# Substitutions in a minibinder against elongation factor Ts

The starting design was a 65-residue minibinder that laid its first helix across elongation factor Ts from Trichodesmium erythraeum. All structures and outcomes here were computed predictions, and none was measured.

Target sequence: MAEISAKLVKELREKTGAGMMDCKKALKETDGNIDKATDWLRQKGIASAGKLEGKVATEGLVESYIHTGGRIGVLVEVNCQTDFVARNESFKELVKNVAMQIAACPQVEYVSVDDIPTEFVESEKSIEMGREDLSNKPENIREKIVQGRIGKRLKELTLMDQPYIRDQNKTIEELIKETSAQLGEKVQVRRFIRFVLGEGLEKQESNFAEEVAAQTGKK

Starting binder: VKYTKRERREREYLRIKSLVLADMYDEDARKARAGEIPSSTSPEEQAEEFEQIAANYLAVAEALR

Computed backbone of the complex, before any changes:
């Protein structure tokens, strides 16, 4: 049957996780019968391998990045499903690039929006609601402005929402999904830690001109 | 010139990003000389292009100190 509706293809795809073209072929081979098409996909091994989002990724790599000069260090865990993928060069390159991305984005504190504590979100919302530039606005307008500000702020704090520094046309989330599709396994950034030298310590204001003069005076 | 706390934070973030990008392009230059990157130009010419990009990011980082 050459005229398989897009609705049926979408329904089969949602049910099985199989690719669009495979779903079209399965429906064509089974005369549009969803249940028979599901069985057809399982018989070909396509459906059993196609639900990557529901799979557990317990293998992977822990990788580090220490920036030249030693002022920034990152440790990150990225998971995949098998140690064969964990040893794959494309997977290793992804993990290294993710570590470097984390180092390049000092504002990033969380992997994804779902990792941001609720109390942090409520605290940020309270702070934004009380900002002076909103004091003259009705509450419903203030709430809309604050909701937009919070949404943008939360995205700035998460790794997955960052533009990839090597290719600003995609986010880290998109990079991860592309790599997962390429390797045929679930790939997930689990956690990271970043140290920036002196972060959280107070510095005294320096006399930069005096420091430069002292250095040049060592001739 | 004095910067606000927000402006100093934003400058530091951009400085850090620039330093990491410089590291990335220096590694790309090493790979180019090792023949690990496909190129329509000579490996040395490609490496020099990457090194210039890295140097530009180092200059941006210095300007943001």
């Amino acid at each position: 049957m050459a005229e398989i509706s897009a609705k049926l293809v979408k329904e089969l795809r949602e049910k099985t996780g199989a690719g669009m073209m495979d779903c079209k072929k399965a429906l064509k081979e089974t005369d549009g019968n969803i249940d028979k098409a599901t069985d057809w996909l399982r018989q070909k091994g396509i459906a059993s391998a196609g639900k990557l989002e529901g799979k557990v990724a317990t293998e992977g790599l822990v990788e580090s990045y220490i920036h030249t000069g030693g002022r920034i260090g990152v440790l990150v865990e990225v998971n995949c499903q098998t140690d064969f993928v964990a040893r794959n060069e494309s997977f290793k390159e992804l993990v290294k690039n993710v570590a470097m991305q984390i180092a390049a984005c000092p504002q990033v504190e969380y992997v994804s929006v779902d990792d941001i504590p609720t109390e942090f979100v409520e605290s940020e919302k309270s702070i934004e609601m009380g900002r002076e530039d909103l004091s003259n606005k009705p509450e419903n307008i203030r709430e809309k402005i604050v909701q937009g500000r919070i949404g943008k702020r939360l995205k700035e704090l998460t790794l997955m929402d960052q533009p990839y520094i090597r290719d600003q046309n995609k986010t880290i989330e998109e990079l991860i999904k592309e790599t997962s599709a390429q390797l045929g396994e679930k790939v997930q950034v689990r956690r990271f830690i970043r140290f920036v030298l002196g972060e959280g310590l107070e510095k005294q204001e320096s006399n930069f001109a005096e420091e430069v003069a002292a250095q040049t005076g060592k001739k | 010139v004095k910067y606000t706390k927000r402006e100093r934070r934003e400058r530091e973030y951009l400085r850090i990003k620039s330093l990491v990008l410089a590291d990335m392009y220096d590694e790309d230059a090493r790979k180019a000389r090792a023949g690990e990157i496909p190129s329509s130009t000579s490996p040395e010419e490609q490496a020099e292009e990457f090194e210039q990009i890295a140097a530009n990011y180092l200059a941006v980082a210095e300007a943001l100190r």

At the centre, binder Val20 sat against target Tyr65, Met100, Ala103 and Ala104, while binder Met24 covered Met100, Ile165 and Arg166. Binder Asp23 hydrogen-bonded to target Tyr65, His67 and Thr68. Around them, binder Tyr13, Ile16, Leu19 and Leu21 rested on target Pro106, Ile72, His67 and Ile165, respectively. Binder Asp28 and Lys31 formed salt bridges with target Arg166 and Glu93, and binder Arg15 lay near another positive charge, target Arg71.

Each step modified the best design so far, called the parent sequence.

## Step 1: Arg15 to Tyr, Asp23 to Asn

Arginine 15 was changed to tyrosine and aspartate 23 to asparagine, and the predicted outcome was a steep decline. The substitutions removed a positive charge near target Arg71 and neutralized the group bonded to target Tyr65, His67 and Thr68. The variant could not be placed reliably, so its contacts offered no explanation.

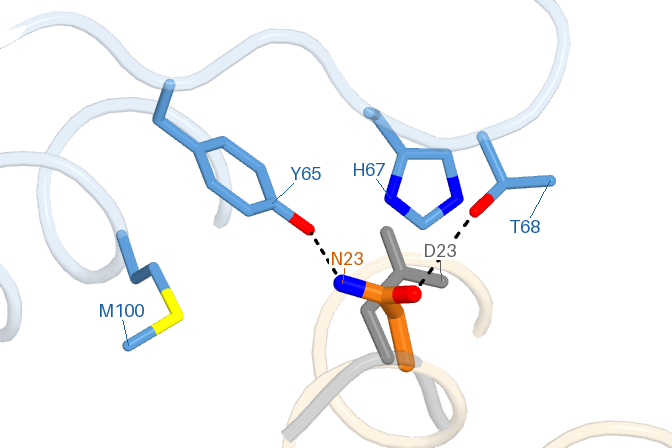
Aspartate 23 to asparagine, with the old side chain gray, the new one orange, and target Tyr65, His67 and Thr68 blue. In every panel, a dashed line is a polar contact in that particular model; a bond that most other predictions lack is treated as absent in the text.

## Step 2: Arg15 to Gln, Lys17 to Met, Asp28 to Gly

Once arginine 15 to glutamine, lysine 17 to methionine and aspartate 28 to glycine were in the sequence, predicted affinity was far lower. No dependable binding geometry emerged. Binder Lys17 had only grazed the target, but glycine could not keep the salt bridge to target Arg166 and may also have loosened the helix.

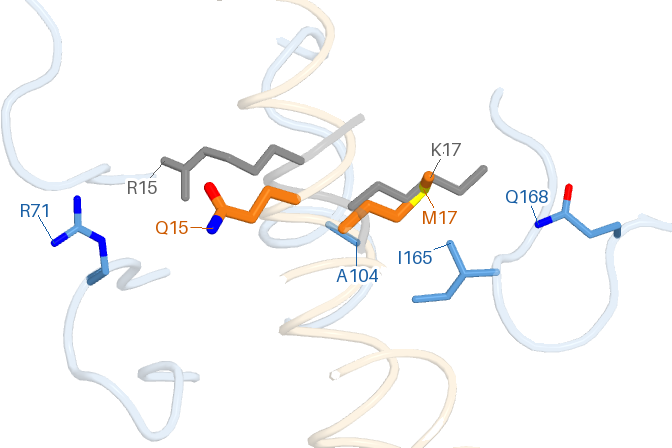
Lysine 17 to methionine and arginine 15 to glutamine, with target Arg71, Ala104 and Ile165.

## Step 3: Ile16 to Met, Met24 to Glu

Isoleucine 16 to methionine with methionine 24 to glutamate appeared highly detrimental to modelled binding. The binder's placement became uncertain. Pressing a carboxylate against target Met100 and Ile165 would plausibly be costly, although disturbing binder Ile16 at target Ile72 could also have mattered.

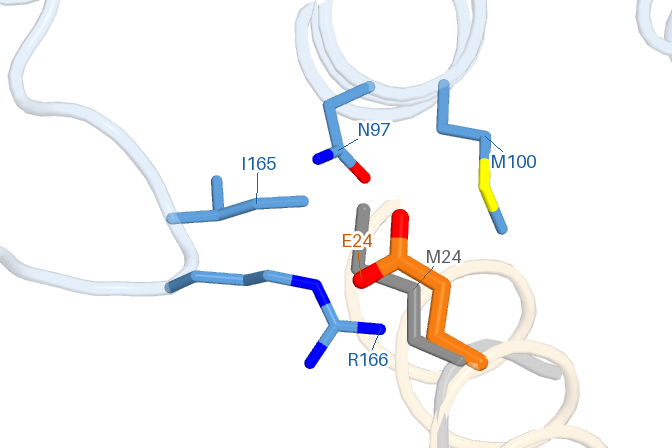
Methionine 24 to glutamate, laid onto the parent's pose, with target Met100, Ile165 and Arg166.

## Step 4: Val20 to Ser, Met24 to Trp

Valine 20 to serine and methionine 24 to tryptophan, when placed in the parent sequence, shifted predicted binding very unfavorably. No trustworthy complex resulted. Serine offered less nonpolar surface to the target patch around Ala103, and a rigid indole may have fitted poorly where flexible methionine had lain.

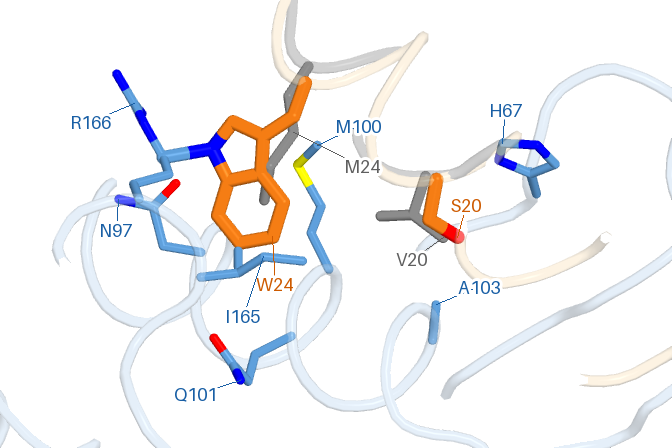
Methionine 24 to tryptophan and valine 20 to serine, with target Met100, Ala103 and Ile165.

## Step 5: Val20 to Phe, Met24 to Gln

Valine 20 to phenylalanine and methionine 24 to glutamine, both within the binding region, strongly disfavored computed binding. The variant had no well-defined position. Phenylalanine may have been too large for valine's place against target Ala103 and Ala104, and glutamine too polar beside target Met100.

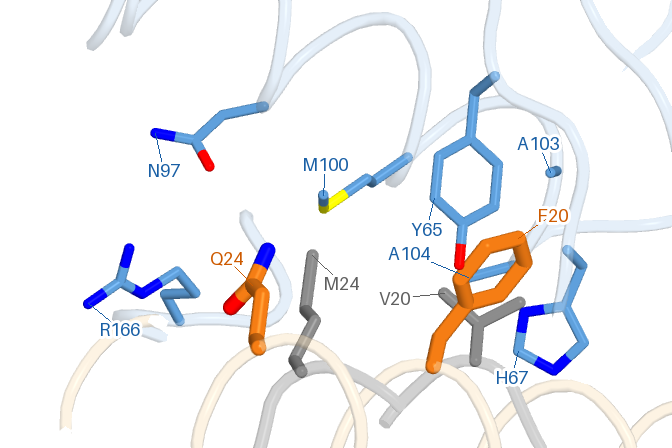
Valine 20 to phenylalanine and methionine 24 to glutamine, with target Tyr65, Met100 and Ala104.

## Step 6: Tyr13 to Asn, Arg15 to Met

The binder bearing tyrosine 13 to asparagine and arginine 15 to methionine outperformed the parent sequence in the prediction. Binder Asn13 kept tyrosine's contact with target Pro106 but lost Gln107, while Met15 just brushed target Arg71. Relief of charge repulsion was a plausible contributor, though removing Arg15 had not sufficed in steps 1 and 2. Both substitutions were carried forward.

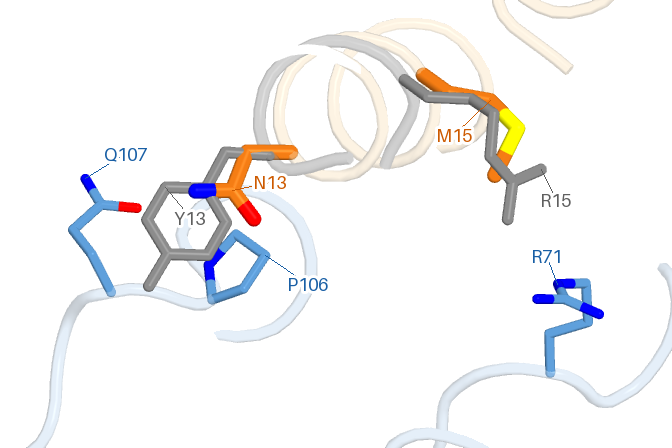
Tyrosine 13 to asparagine and arginine 15 to methionine, with target Arg71, Pro106 and Gln107.

## Step 7: Asn13 to Val, Lys17 to Leu

Asparagine 13 was changed to valine and lysine 17 to leucine, and modelled binding declined. Valine still met target Pro106. Leucine skimmed target Ala104 and Ile165 as lysine had, losing only a faint contact with Gln168. These small differences did not explain the decline, though polar side chains may have suited these edge positions better.

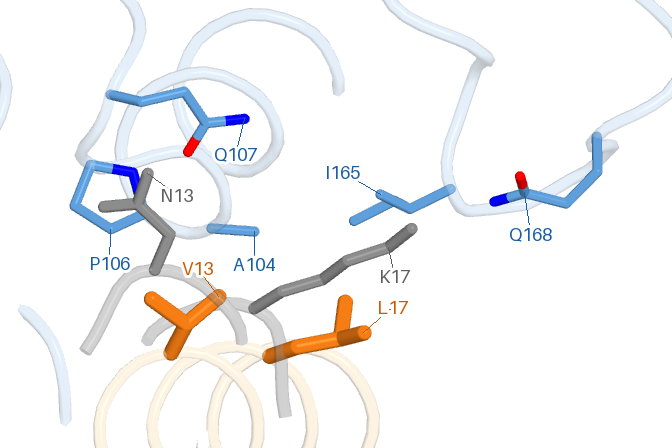
Lysine 17 to leucine and asparagine 13 to valine, with target Ala104, Pro106 and Gln168.

## Step 8: Leu19 to Thr, Val20 to Trp

With leucine 19 to threonine and valine 20 to tryptophan in the sequence, expected affinity was much lower. The docking was unreliable. Tryptophan probably overfilled valine's site, while threonine, a poorer helix former, replaced the leucine that had leaned on target His67.

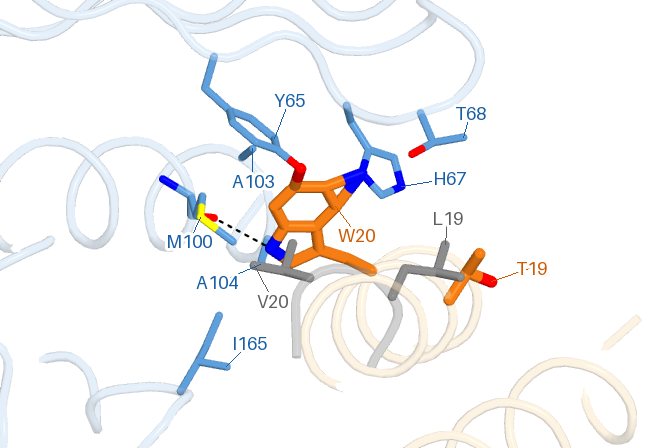
Valine 20 to tryptophan and leucine 19 to threonine, with target His67, Met100 and Ala103.

## Step 9: Lys17 to Arg, Asp23 to Asn

Lysine 17 to arginine with aspartate 23 to asparagine appeared beneficial to predicted binding. The binder shifted, and its Arg17 settled against target Ala104, which lysine had hardly reached. Binder Asn23 kept hydrogen bonds to target Tyr65 and Thr68, but lost those to His67 and the Thr68 backbone. Binder Arg9 gained a salt bridge to target Glu199, while Leu19 eased off target His67.

Both substitutions were kept. Asparagine was evidently tolerable here, which cautioned against blaming it alone for step 1.

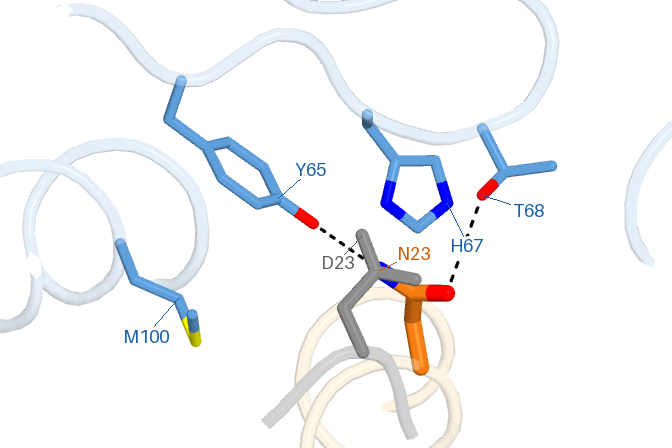
Aspartate 23 to asparagine, with target Tyr65, His67 and Thr68.

## Step 10: Glu12 to Arg, Leu21 to Met

Glutamate 12 to arginine and leucine 21 to methionine, placed in the parent sequence, shifted computed binding favorably. Binder Glu12 had lain against target Phe208, whereas Arg12 paired with target Glu199, replacing the bridge from binder Arg9. Binder Met21 retained the contact with target Ile165, and Asn23 lost its bond to target Thr68. The charge reversal seemed the likelier contributor, but it was not tested alone. Both substitutions joined the parent sequence.

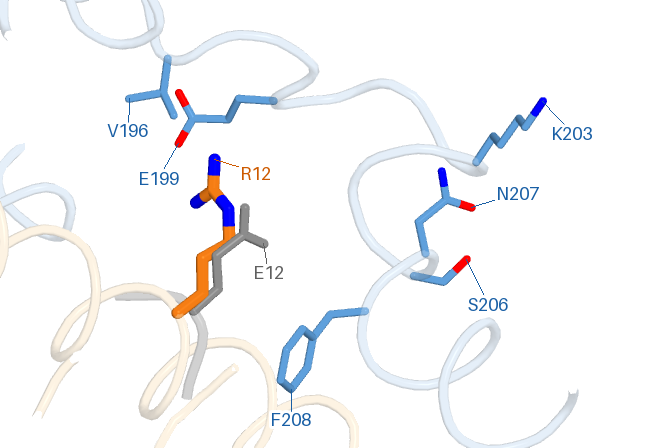
Glutamate 12 to arginine, with target Glu199 and Phe208.

## Step 11: Arg12 to Lys, Asn13 to Ile, Arg17 to Val

Arginine 12 to lysine, asparagine 13 to isoleucine and arginine 17 to valine strongly disfavored predicted binding. The original residues had engaged target Glu199, Pro106 and Ala104, but the variant found no convincing arrangement. Two added beta-branched residues may have weakened the helix, and lysine may not have reproduced arginine's salt bridge.

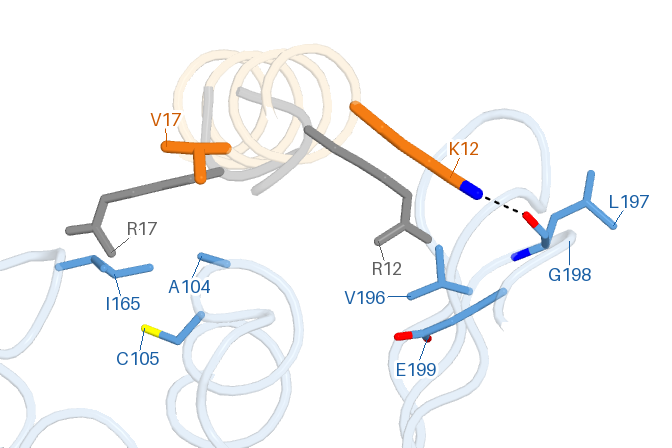
Arginine 12 to lysine and arginine 17 to valine, with target Ala104 and Glu199.

## Step 12: Arg6 to Leu, Leu19 to Glu

The binder bearing arginine 6 to leucine and leucine 19 to glutamate fell far short of the parent sequence in the model. Leucine removed a like charge near target Arg131, and glutamate, like its predecessor, only grazed target His67. The binder moved, bringing its Ile16 against target Ile72. Nothing in those contacts accounted for so large a loss.

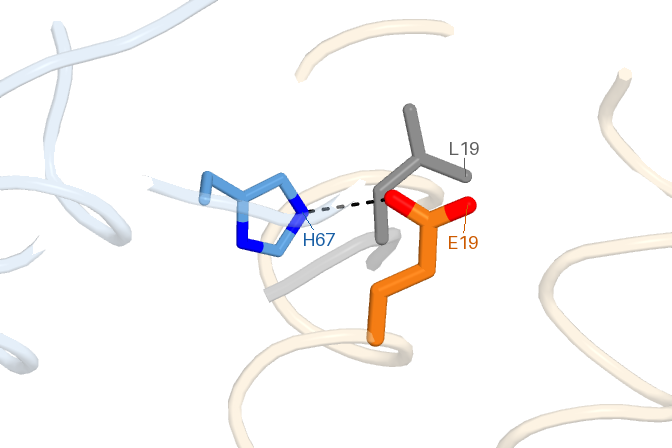
Leucine 19 to glutamate, with target His67.

## Step 13: Arg17 to Tyr, Leu19 to Lys

Arginine 17 was changed to tyrosine and leucine 19 to lysine, and the computed result was a decline. In a shifted pose, tyrosine stayed against target Ala104 and added a hydrogen bond to Gln168, while lysine scarcely met target His67. The new bond apparently did not offset the loss of arginine, leucine or both.

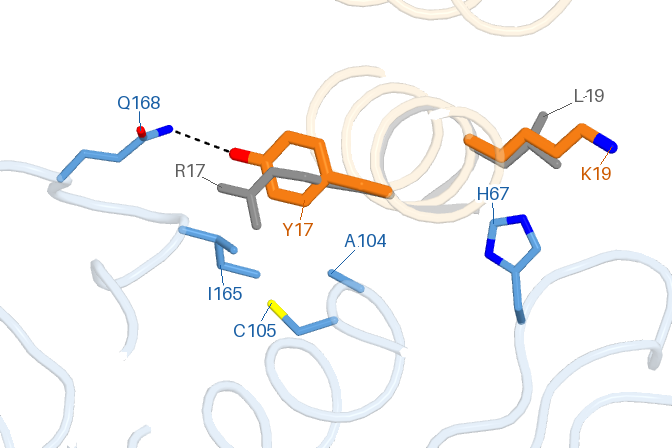
Arginine 17 to tyrosine and leucine 19 to lysine, with target His67, Ala104 and Gln168.

## Step 14: Arg8 to Pro, Arg17 to Glu, Leu64 to Ile

Once arginine 8 to proline, arginine 17 to glutamate and leucine 64 to isoleucine were present, predicted affinity was far lower. Glutamate largely gave up the contact with target Ala104, although binder Ile16 gained one with target Ile72. Binder positions 8 and 64 had no lasting target contact before or after, but proline could have disrupted the binding helix.

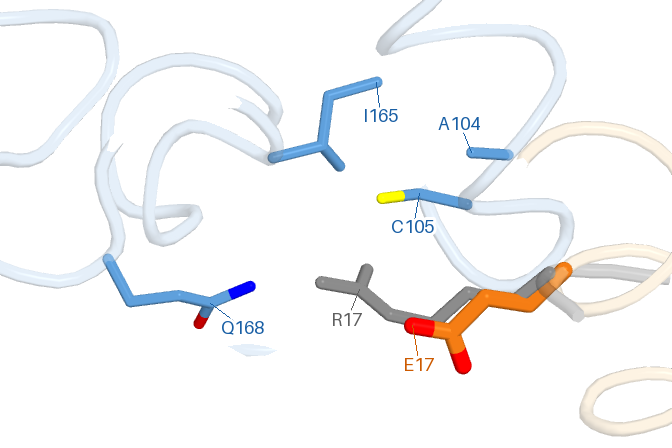
Arginine 17 to glutamate, with target Ala104, Ile165 and Gln168.

## Step 15: Lys5 to Arg, Met21 to Leu, Asp28 to Glu

Lysine 5 to arginine, methionine 21 to leucine and aspartate 28 to glutamate appeared largely inconsequential for modelled binding. Binder position 5 stayed unengaged, leucine still covered target Ile165, and glutamate preserved the bridge to target Arg166. Similar chemistry gave similar contacts, and the parent sequence was retained.

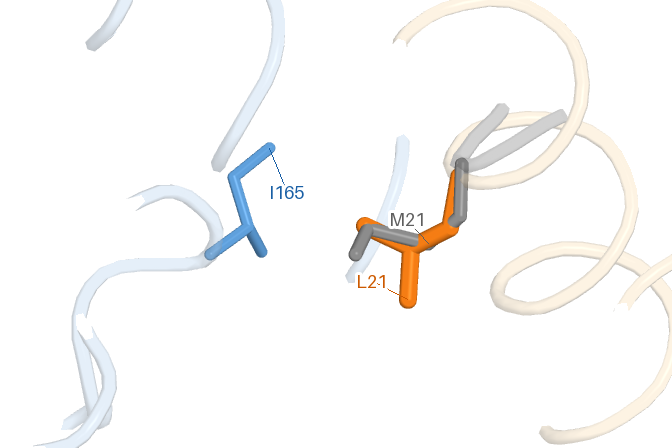
Methionine 21 to leucine, with target Ile165.

## Step 16: Val1 to Ser, Leu64 to Lys

Valine 1 to serine and leucine 64 to lysine left predicted binding about where it was. Neither position consistently touched the target in either form. Binder Glu62 picked up a contact with target Val212 without evident benefit, and neither substitution was kept.

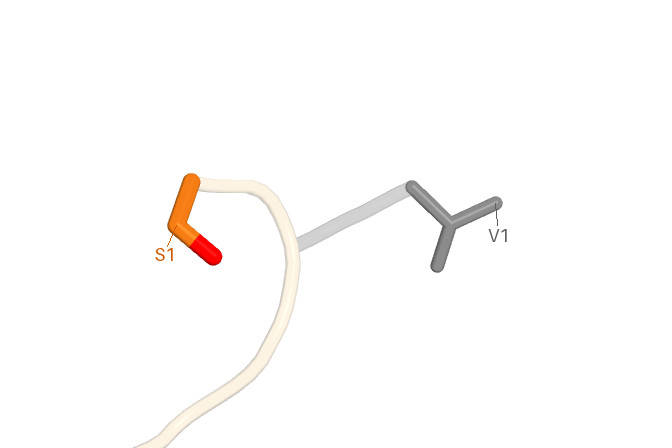
Valine 1 to serine, with the old binder laid onto the new pose and no target residue close enough to draw.

## Step 17: Asn23 to Asp, Asp28 to Tyr, Arg65 to Glu

Asparagine 23 to aspartate, aspartate 28 to tyrosine and arginine 65 to glutamate together favored computed binding. Binder Asp23 kept the bond to target Tyr65 and regained both the side chain and backbone of Thr68. Binder Tyr28 exchanged a salt bridge with target Arg166 for a hydrogen bond and packing, as suits an aromatic ring beside arginine. Binder Glu65 supplied an opposite charge to target Arg71 and formed a salt bridge.

The pose also shifted, seating binder Ile16 against target Ile72 and Val196 and bonding the binder's Leu19 backbone to target His67. All three substitutions were carried forward, with their separate contributions unresolved.

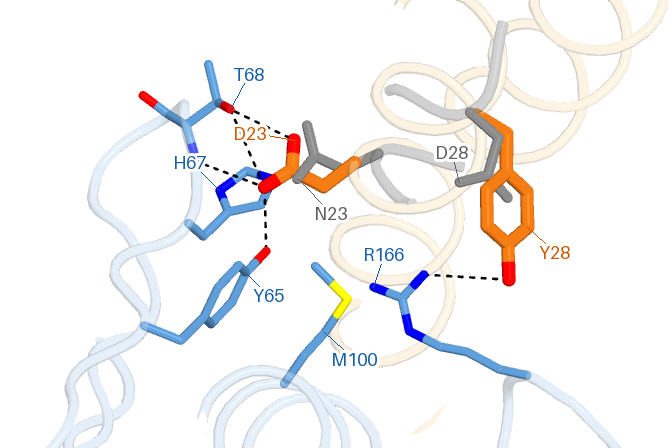
Asparagine 23 to aspartate and aspartate 28 to tyrosine, with target Tyr65, Thr68 and Arg166.

## Step 18: Arg17 to Asp, Asp23 to Ser

The binder bearing arginine 17 to aspartate and aspartate 23 to serine greatly underperformed the parent sequence in the prediction. Its position on the target was unresolved. Aspartate probably lacked arginine's reach toward target Ala104, and serine was unlikely to span the hydrogen bonds to target Tyr65 and Thr68.

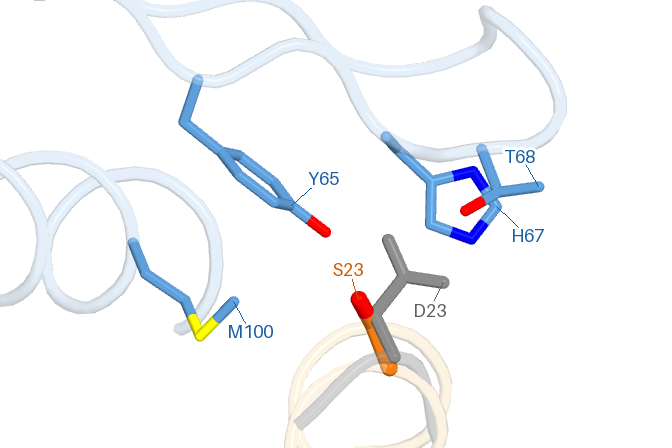
Aspartate 23 to serine, laid onto the parent's pose, with target Tyr65, His67 and Thr68.

## The final design and what the target favored

The best design came from step 17, with a confidently modelled interface and far better predicted binding than the start. It differed by carrying Arg12, Asn13, Met15, Arg17, Met21, Tyr28 and Glu65.

Final binder: VKYTKRERRERRNLMIRSLVMADMYDEYARKARAGEIPSSTSPEEQAEEFEQIAANYLAVAEALE

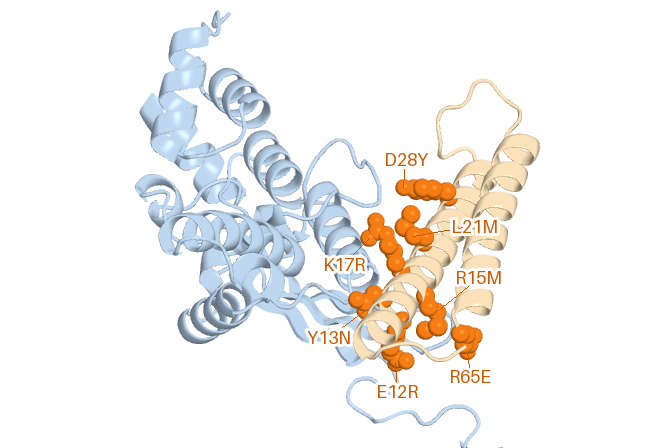
The final complex, with the target pale blue, the binder pale orange and side chains that differ from the start as orange spheres.

The predictions favored a nonpolar core on the binder: compact Val20 against target Tyr65, Met100, Ala103 and Ala104, flexible Met24 across Met100 and Ile165, and Ile16 at Ile72. Either methionine or leucine served at binder position 21. Position 23 suited a hydrogen-bond acceptor for target Tyr65 and Thr68, with aspartate making the fuller network and asparagine tolerated in some backgrounds.

Around that core, the favored binder had Asn13 at target Pro106, Arg17 at Ala104, Leu19 at His67, Lys31 at Glu93, and tyrosine or an acid at position 28 facing Arg166. Near target Arg71, it carried neutral Met15 and acidic Glu65. Binder Arg12 arrived with an improvement, though its bridge to target Glu199 was not among the final contacts.

Because substitutions always came in groups, the warnings remained inferences. The predictions disfavored binders with a bulky or polar residue at position 20, a replacement for Met24 or Leu19, a neutral or acidic residue at 17, serine at 23, or glycine or proline introduced into the binding helix.